The binder, an antibody Fv, covers a largely β-stranded surface of a bacterial clan AA aspartic protease, where exposed nonpolar side chains lie beside a lysine-bearing loop and an acidic stretch. Nothing here was made or assayed: all structures and binding effects come from computation.

Target: MANKKANINLALDTGATATVISAKRLERLGYDLKNPEDEIYITTGSGLVFVPKVKIEKLTALGNTKENFLVVAHDLPPTVSVDGVLGLDFMRGHVLTVDFIQGFIELQ

Starting design: VH: QVQLQESGPGLVAPSQSLSITCTVSGFSLTKRAINWVRQPPGKGLEWLGMIFSDGSTYYNSALKSRLSISKDNSKSQVFLKMNSLHTDDTARYYCARPWRSSLAYWGQGTTVTVSS VL: DIVLTQSPASLSASVGETVTITCRASGNLGNLLAWYQQKQGKSPQLLVYYASNLDDGVPSRFSGSGSGTQYSLKINSLQPDDFGSYYCQHMGGKITFGGGTKLEIK

Co-folded model of the target and the binder:
Amino acid sequence: MANKKANINLALDTGATATVISAKRLERLGYDLKNPEDEIYITTGSGLVFVPKVKIEKLTALGNTKENFLVVAHDLPPTVSVDGVLGLDFMRGHVLTVDFIQGFIELQ
Amino acid sequence: QVQLQESGPGLVAPSQSLSITCTVSGFSLTKRAINWVRQPPGKGLEWLGMIFSDGSTYYNSALKSRLSISKDNSKSQVFLKMNSLHTDDTARYYCARPWRSSLAYWGQGTTVTVSS
Amino acid sequence: DIVLTQSPASLSASVGETVTITCRASGNLGNLLAWYQQKQGKSPQLLVYYASNLDDGVPSRFSGSGSGTQYSLKINSLQPDDFGSYYCQHMGGKITFGGGTKLEIK
């Protein structure tokens, strides 16, 4: 089981139903992607892919912590500058405020 | 530990039906898909079909009219049924679990001979 | 439906040689191409996924390459344990296998 901590950069995406984290980052933290807790499948233009979901002990973002939180482990292109996407599953049950005038994001 | 094991009848007469059971352990059929693949003696691999975790199925088009895949989640079993057997259906039958776009976990296979 | 054409169908080689097996697809696979090794009387074993990623425990003398419709499996410095059959595979919804390549000792 993974006992390591890391800071990762996630893009906030209210159009994403699930939180996605770089498969490579999760492997470095010691998560087993070969026999995951759960998986989903996706249909791409090139074929069918079964993607792992792994349970993270803690995920803290925007001042909120979720424990035993399932994330999708996905292979990101090398040119992508973020480590994943913070999706609606993390935000459910909260009020998201994006203030473009004052320049802040808040999850209550 | 992930394991898959096939069991079948061994010898079956032509025109009869074949039933093979894949018993799995180390994972839940409510969370994983299972594929069936066969291999005639001395020949290549032929995909037969897939059952998804939600119970939906996808079949090889050439065999679809004769194939049925079902499962019992509570017993950790997946079933392959093939009707109207021919001697050309003689093969080793495998179940396999997908991983990414591949089949990373395979059973040992069970040999079925279709002969009078 | 995607058709995978493997070549050669059979190949004889000596220990220590390097061999290359090819898989040609009837359409673009987007690197969703796997390679398997199957030894006589055994189940297939995954070698390569996503065209070029080695599965865990696969020796580094194996390598996959290619893109689009053309893919290759290369085995450097053949060992006695490498003789057997090799298959390419694509999962486009339905699963397609290549016809196989039998690698025999010379």

Numbering is sequential along each chain. Binder residues are marked heavy or light, and unmarked residues belong to the target. The parent sequence is the best design so far.

## Mutant 1: light 93

Light Gly93→Leu changes a CDR-L3 residue that only grazes the target's Leu48. Predicted binding is unchanged, and the parent stays. The leucine rests against Leu48, but this extra nonpolar contact apparently adds little.

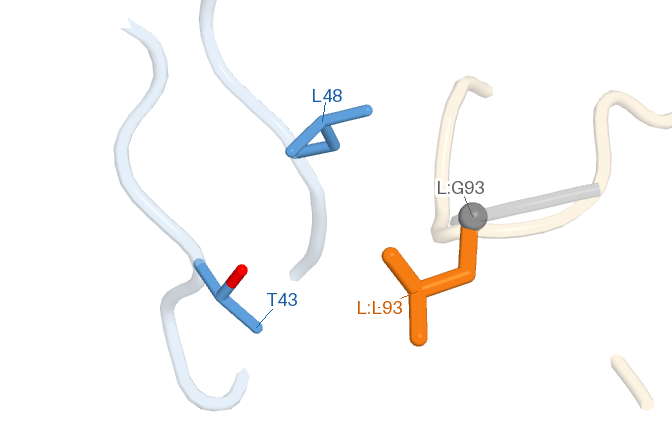
Light Gly93→Leu near Thr43 and Leu48, with the old side chain gray, the new one orange and target residues blue. The close-ups each come from a single predicted structure, whose polar contacts are dashed; some don't hold up in repeat predictions, and the text doesn't count them.

## Mutant 2: heavy 32 and 52

Heavy Arg32→Gln is paired with heavy Phe52→Tyr. The CDR-H1 arginine hydrogen-bonds to the Pro36 backbone and lies against Pro36, Asp38 and Glu39, while the CDR-H2 phenylalanine meets Tyr41, Leu48 and Phe50. The pair is strongly disfavored by the calculation. No reliable binding geometry emerges, so neither mutation can be singled out.

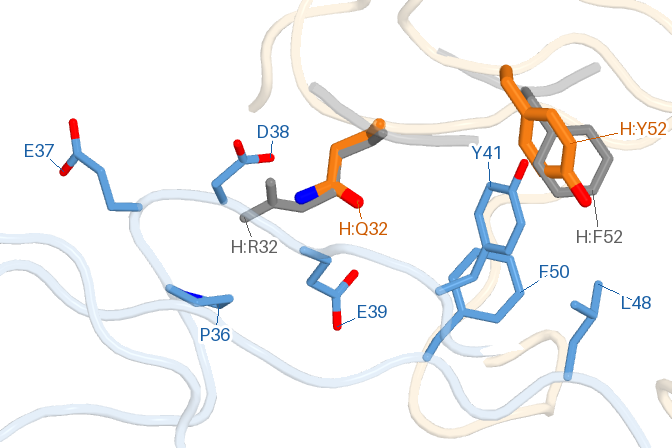
Heavy Arg32→Gln and Phe52→Tyr with Pro36, Glu39, Tyr41 and Phe50.

## Mutant 3: light 32 and 55

Light Leu32→Asn alters a CDR-L1 contact with Ser46, Gly47 and Val49, and light Asp55→Lys replaces the CDR-L2 salt-bridge partner of Lys34. Predicted affinity falls sharply. The complex is too uncertain to read, though repulsion between the lysines and lost nonpolar contact are both plausible causes.

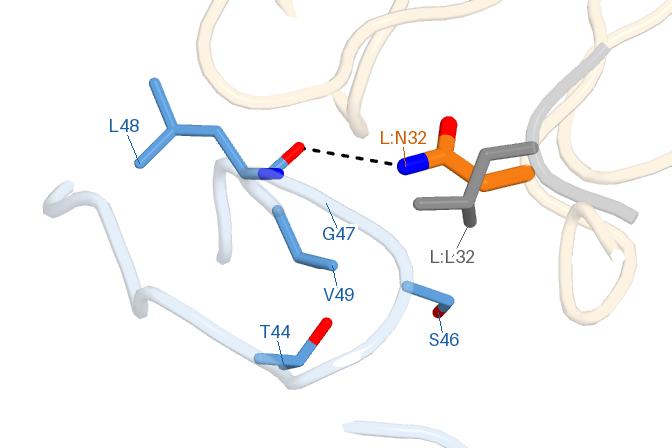
Light Leu32→Asn beside Ser46, Gly47 and Val49.

## Mutant 4: heavy 32 and 100

Heavy Arg32→Phe, at the Pro36 contact, accompanies heavy Arg100→Tyr in CDR-H3. The latter arginine forms a salt bridge with Asp75 and a main-chain hydrogen bond with Phe50. The mutant comes out ahead in the prediction and becomes the parent.

Heavy Phe32 lies against Pro36 and Glu39. Heavy Tyr100 keeps the main-chain bond, covers Val49, Val51 and Pro52, and hydrogen-bonds to the Ala73 backbone. Burying nonpolar surface seems to outweigh the lost salt bridge and hydrogen bonds, although this mutant alone cannot divide the credit.

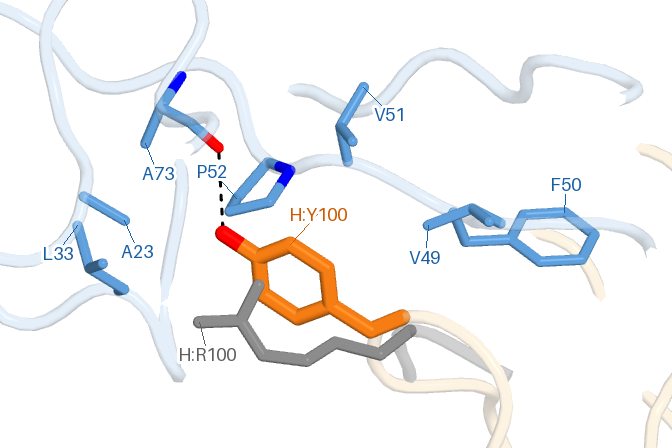
Heavy Arg100→Tyr among Val49, Val51, Pro52 and Ala73.

## Mutant 5: heavy 98 and light 92

Heavy Pro98→Asn replaces a CDR-H3 ring resting on Phe50, and light Gly92→Ala adds a methyl where CDR-L3 skims Ser46, Gly47 and Leu48. Predicted binding is reduced. The alanine meets Gly47, but the asparagine only brushes Glu39 and Phe50. Heavy Ala33, Phe52 and Tyr100 each lose a nonpolar contact, suggesting a looser fit despite new hydrogen bonds elsewhere.

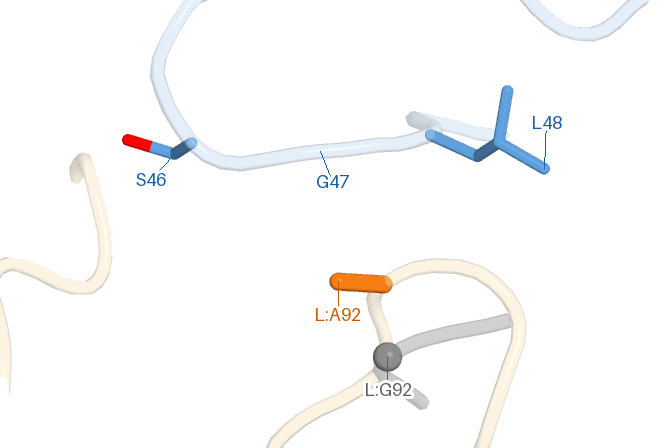
Light Gly92→Ala beside Ser46, Gly47 and Leu48.

## Mutant 6: heavy 33

Heavy Ala33→Val enlarges a CDR-H1 side chain that touches Phe50. The mutant comes out behind in the prediction. Valine still reaches Phe50, but heavy Met50 loses that ring and heavy Phe52 loses Leu48. The branched side chain probably crowds a snug site.

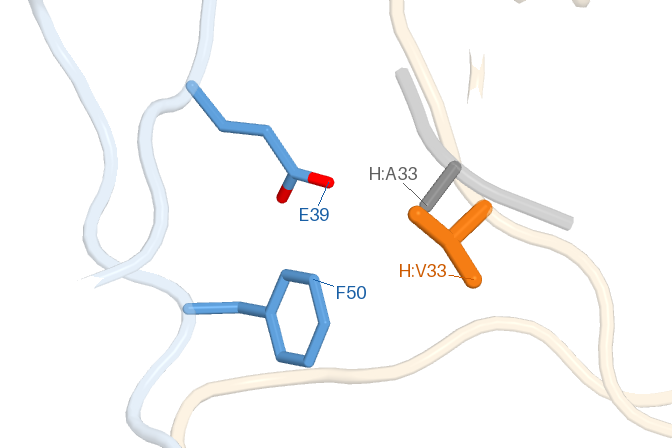
Heavy Ala33→Val near Glu39 and Phe50.

## Mutant 7: light 50 and 55

Light Tyr50→Trp and light Asp55→Trp both fall in CDR-L2, where the tyrosine now grazes Val49 and His74 and the aspartate pairs with Lys34. Predicted affinity holds level, leaving the parent in place. The tryptophans lie against His74 and Lys34, respectively. Their contacts may compensate for the missing salt bridge.

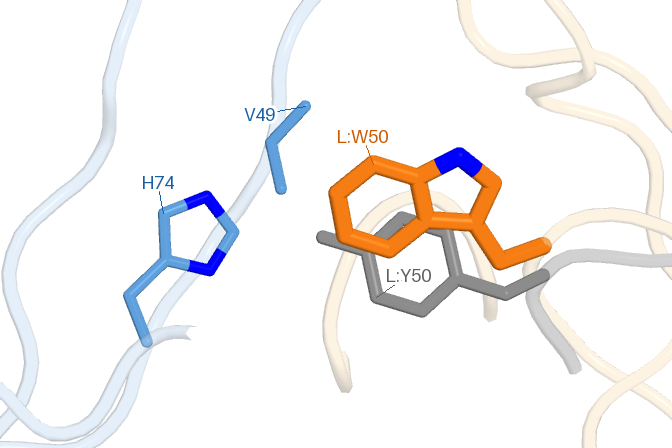
Light Tyr50→Trp near Val49 and His74.

## Mutant 8: heavy 100 and light 30

Heavy Tyr100→Phe removes the hydroxyl that bonds to Ala73, and light Gly30→Tyr adds a ring where CDR-L1 skims Ser46. The calculation shows no clear preference, so the parent stays. Phenylalanine keeps the nonpolar contacts and main-chain bond, while the new tyrosine meets Ser46. The ring at heavy 100 likely matters more than its hydroxyl, unless the two mutations offset each other.

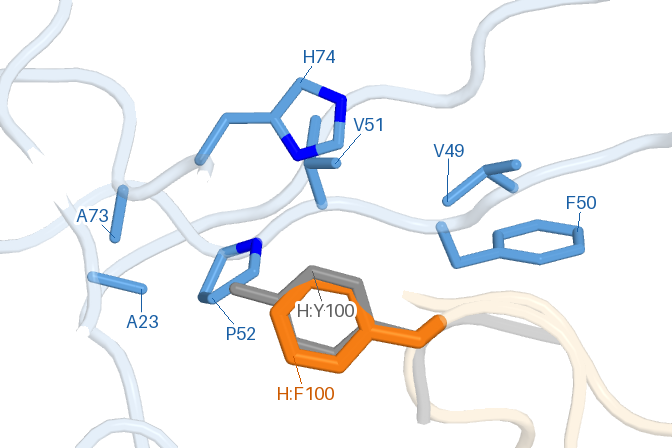
Heavy Tyr100→Phe among Val49, Val51, Pro52 and Ala73.

## Mutant 9: heavy 99

Heavy Trp99→Glu replaces a CDR-H3 ring lying against Leu33 and Lys34. Predicted affinity drops steeply. Glutamate touches Lys34 without forming a salt bridge and loses Leu33. Placing an unpaired charge in this partly nonpolar spot may be costly.

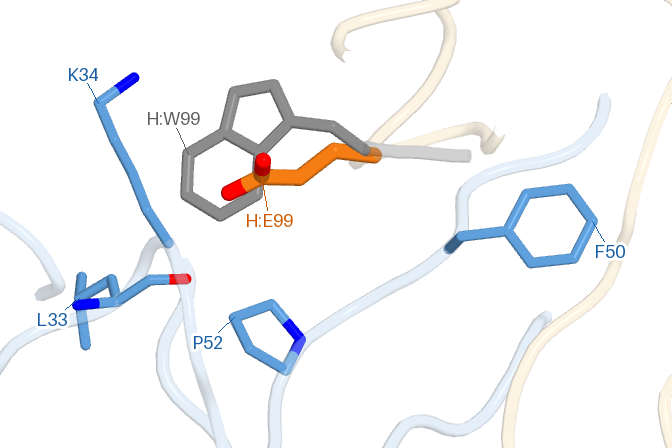
Heavy Trp99→Glu beside Leu33 and Lys34.

## Mutant 10: heavy 97 and 105

Heavy Arg97→Leu and heavy Tyr105→Glu change two CDR-H3 residues that hydrogen-bond to the Lys34 backbone. The pair is disfavored by the calculation. Neither replacement keeps a lasting hold on the target, probably because both are too short and lack a suitable hydrogen-bond donor.

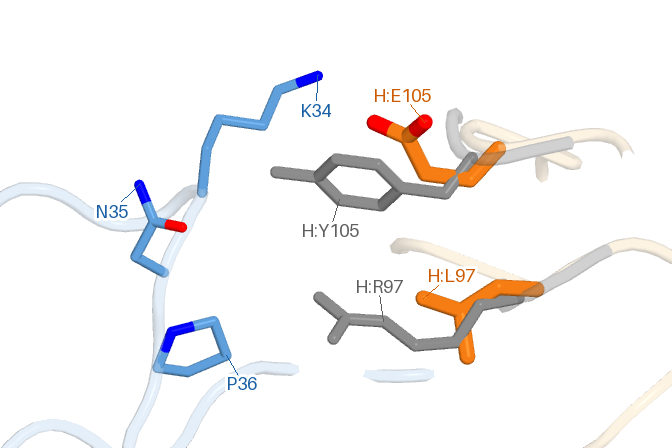
Heavy Arg97→Leu and Tyr105→Glu near Lys34, Asn35 and Pro36.

## Mutant 11: heavy 99 and 105

Heavy Trp99→Gln and heavy Tyr105→Trp revisit the ring against Leu33 and Lys34 and the hydroxyl bonded to the Lys34 backbone. Predicted binding is about the same, and the parent is retained. Glutamine hydrogen-bonds to the Leu33 backbone, and the new tryptophan covers Lys34. This suggests that glutamate's charge was the trouble at heavy 99, although the added ring may be compensating here.

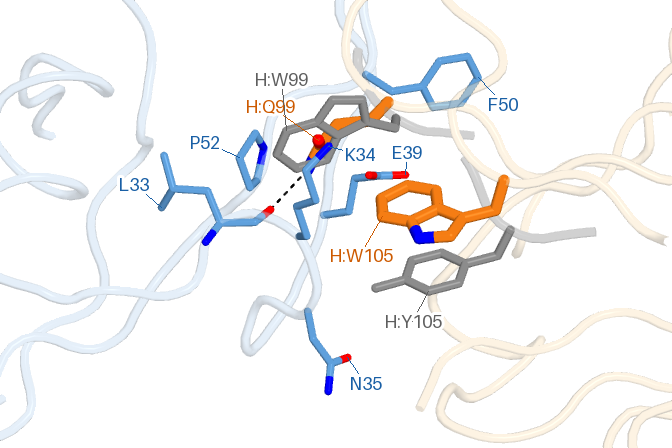
Heavy Trp99→Gln and Tyr105→Trp around Leu33 and Lys34.

## Mutant 12: light 32

Light Leu32→Arg lengthens the side chain against Ser46, Gly47 and Val49. It draws level with the parent in the prediction and is not kept. Arginine contacts Thr44, Gly47 and Val49 and hydrogen-bonds to Ser46. Its aliphatic stem seems able to stand in for leucine.

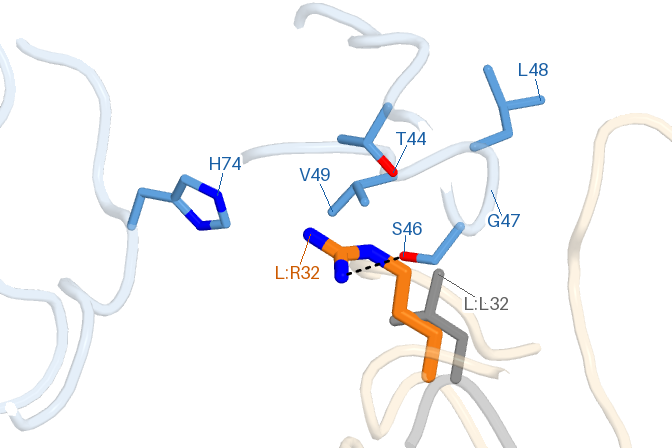
Light Leu32→Arg near Thr44, Ser46, Gly47 and Val49.

## Mutant 13: heavy 32

Heavy Phe32→Arg restores the starting residue where the ring meets Pro36 and Glu39. Predicted affinity falls. Arginine keeps both contacts and regains its bond to the Pro36 backbone, but heavy Tyr100 loses Pro52 and Ala73. Phenylalanine therefore contributes in this background, perhaps by helping CDR-H3 settle.

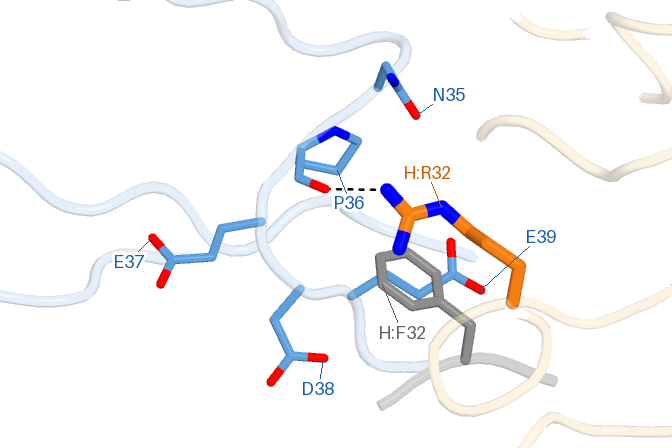
Heavy Phe32→Arg beside Pro36, Asp38 and Glu39.

## Mutant 14: heavy 32

Heavy Phe32→Met puts a flexible side chain at the same contact with Pro36 and Glu39. Predicted binding is essentially unchanged, and phenylalanine stays. Methionine touches both residues and Asp38. The position appears to favor nonpolar bulk, aromatic or otherwise, despite its acidic neighbors.

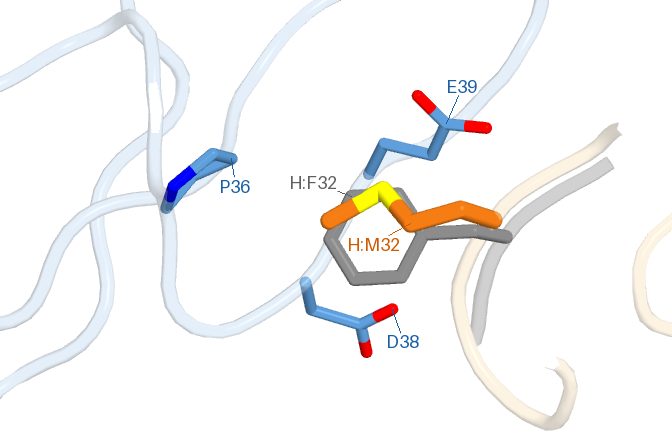
Heavy Phe32→Met with Pro36, Asp38 and Glu39.

## Mutant 15: heavy 50 and 105

Heavy Met50→His changes a CDR-H2 contact with the target's Phe50, and heavy Tyr105→Gly removes a side chain bonded to the Lys34 backbone. The mutant comes out behind in the prediction. Histidine merely brushes Leu48, and glycine makes no persistent contact. Either loss could account for the decline.

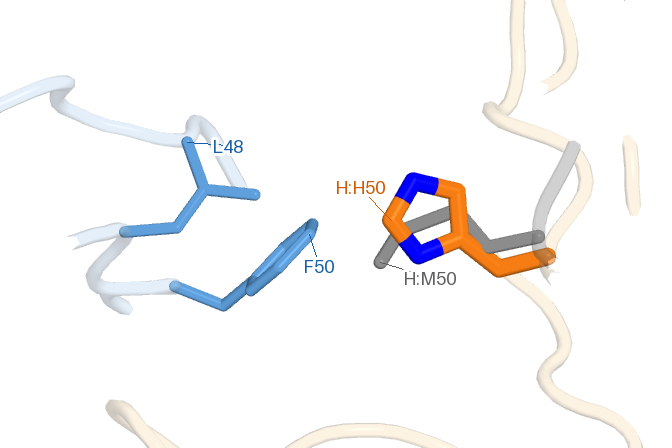
Heavy Met50→His near Leu48 and Phe50.

## Mutant 16: heavy 101 and light 29

Heavy Ser101→Asn changes a CDR-H3 residue hydrogen-bonded to the Leu48 backbone, and light Leu29→Ile alters a CDR-L1 residue that grazes Ser46. Predicted binding is improved, and both mutations enter the parent sequence. Asparagine only skims Leu48 and Val49, isoleucine still grazes Ser46, and heavy Trp99 gains a bond to the Leu33 backbone. That bond also appears in mutants with no predicted gain, so the contacts leave this result unexplained.

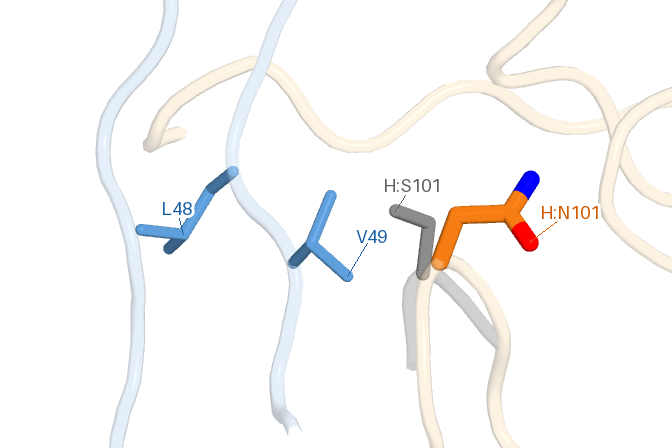
Heavy Ser101→Asn beside Leu48 and Val49.

## Mutant 17: heavy 104

Heavy Ala104→Leu extends a CDR-H3 residue that has no consistent contact with the target. It is favored by the calculation and carried forward. Leucine reaches Lys34, light Asp56 gains a salt bridge to that lysine, and heavy Val2 meets Asn35. Enclosing the lysine more fully probably outweighs the new proximity of light Asp56 to the like-charged Glu27.

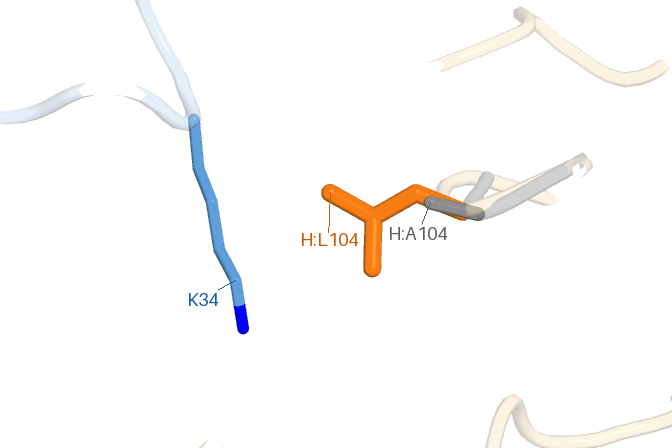
Heavy Ala104→Leu next to Lys34.

## The resulting design

The best design overall carries heavy Arg32→Phe, Arg100→Tyr, Ser101→Asn and Ala104→Leu, plus light Leu29→Ile. It comes out far ahead of the starting design in the prediction, with a confidently modelled interface.

Final design: VH: QVQLQESGPGLVAPSQSLSITCTVSGFSLTKFAINWVRQPPGKGLEWLGMIFSDGSTYYNSALKSRLSISKDNSKSQVFLKMNSLHTDDTARYYCARPWYNSLLYWGQGTTVTVSS VL: DIVLTQSPASLSASVGETVTITCRASGNIGNLLAWYQQKQGKSPQLLVYYASNLDDGVPSRFSGSGSGTQYSLKINSLQPDDFGSYYCQHMGGKITFGGGTKLEIK

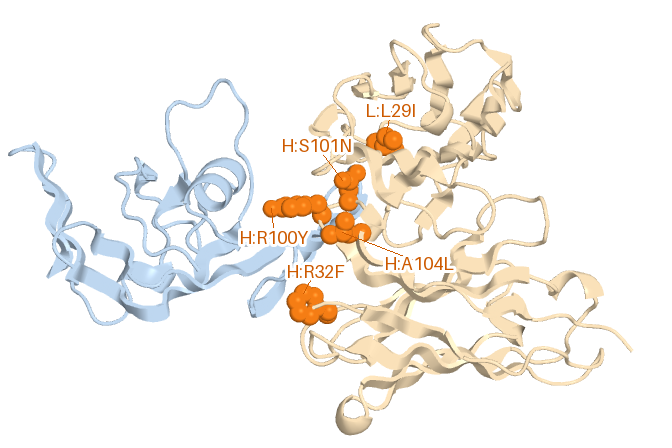
The final complex, with the target pale blue, the binder pale orange and side chains that differ from the start as orange spheres.

## What this target wants

The predictions favor a close nonpolar fit around the target's Leu48 and Phe50, supplied by heavy Ala33, Met50, Phe52 and Pro98 and light Met91. Main-chain hydrogen bonds from heavy 100 and light 91 secure the same strand. An aromatic ring suits heavy 100, over Val51 and Pro52, and phenylalanine or methionine suits heavy 32, over Pro36. Light 32 accepts leucine or arginine against Val49.

Around Lys34, the calculation favors leucine at heavy 104 and an uncharged residue at heavy 99. Heavy Arg97 and an aromatic residue at heavy 105 appear worth keeping, while light Asp55 and Asp56 complement the lysine's charge.

The clearest things to avoid in the predictions are glutamate at heavy 99, valine at heavy 33 and a return to arginine at heavy 32. More polar residues around Phe50, lysine at light 55 and removal of the heavy 105 ring are also suspect, though each appears only in paired mutations. Added bulk at light 30, 50 or 93 brings no clear predicted gain.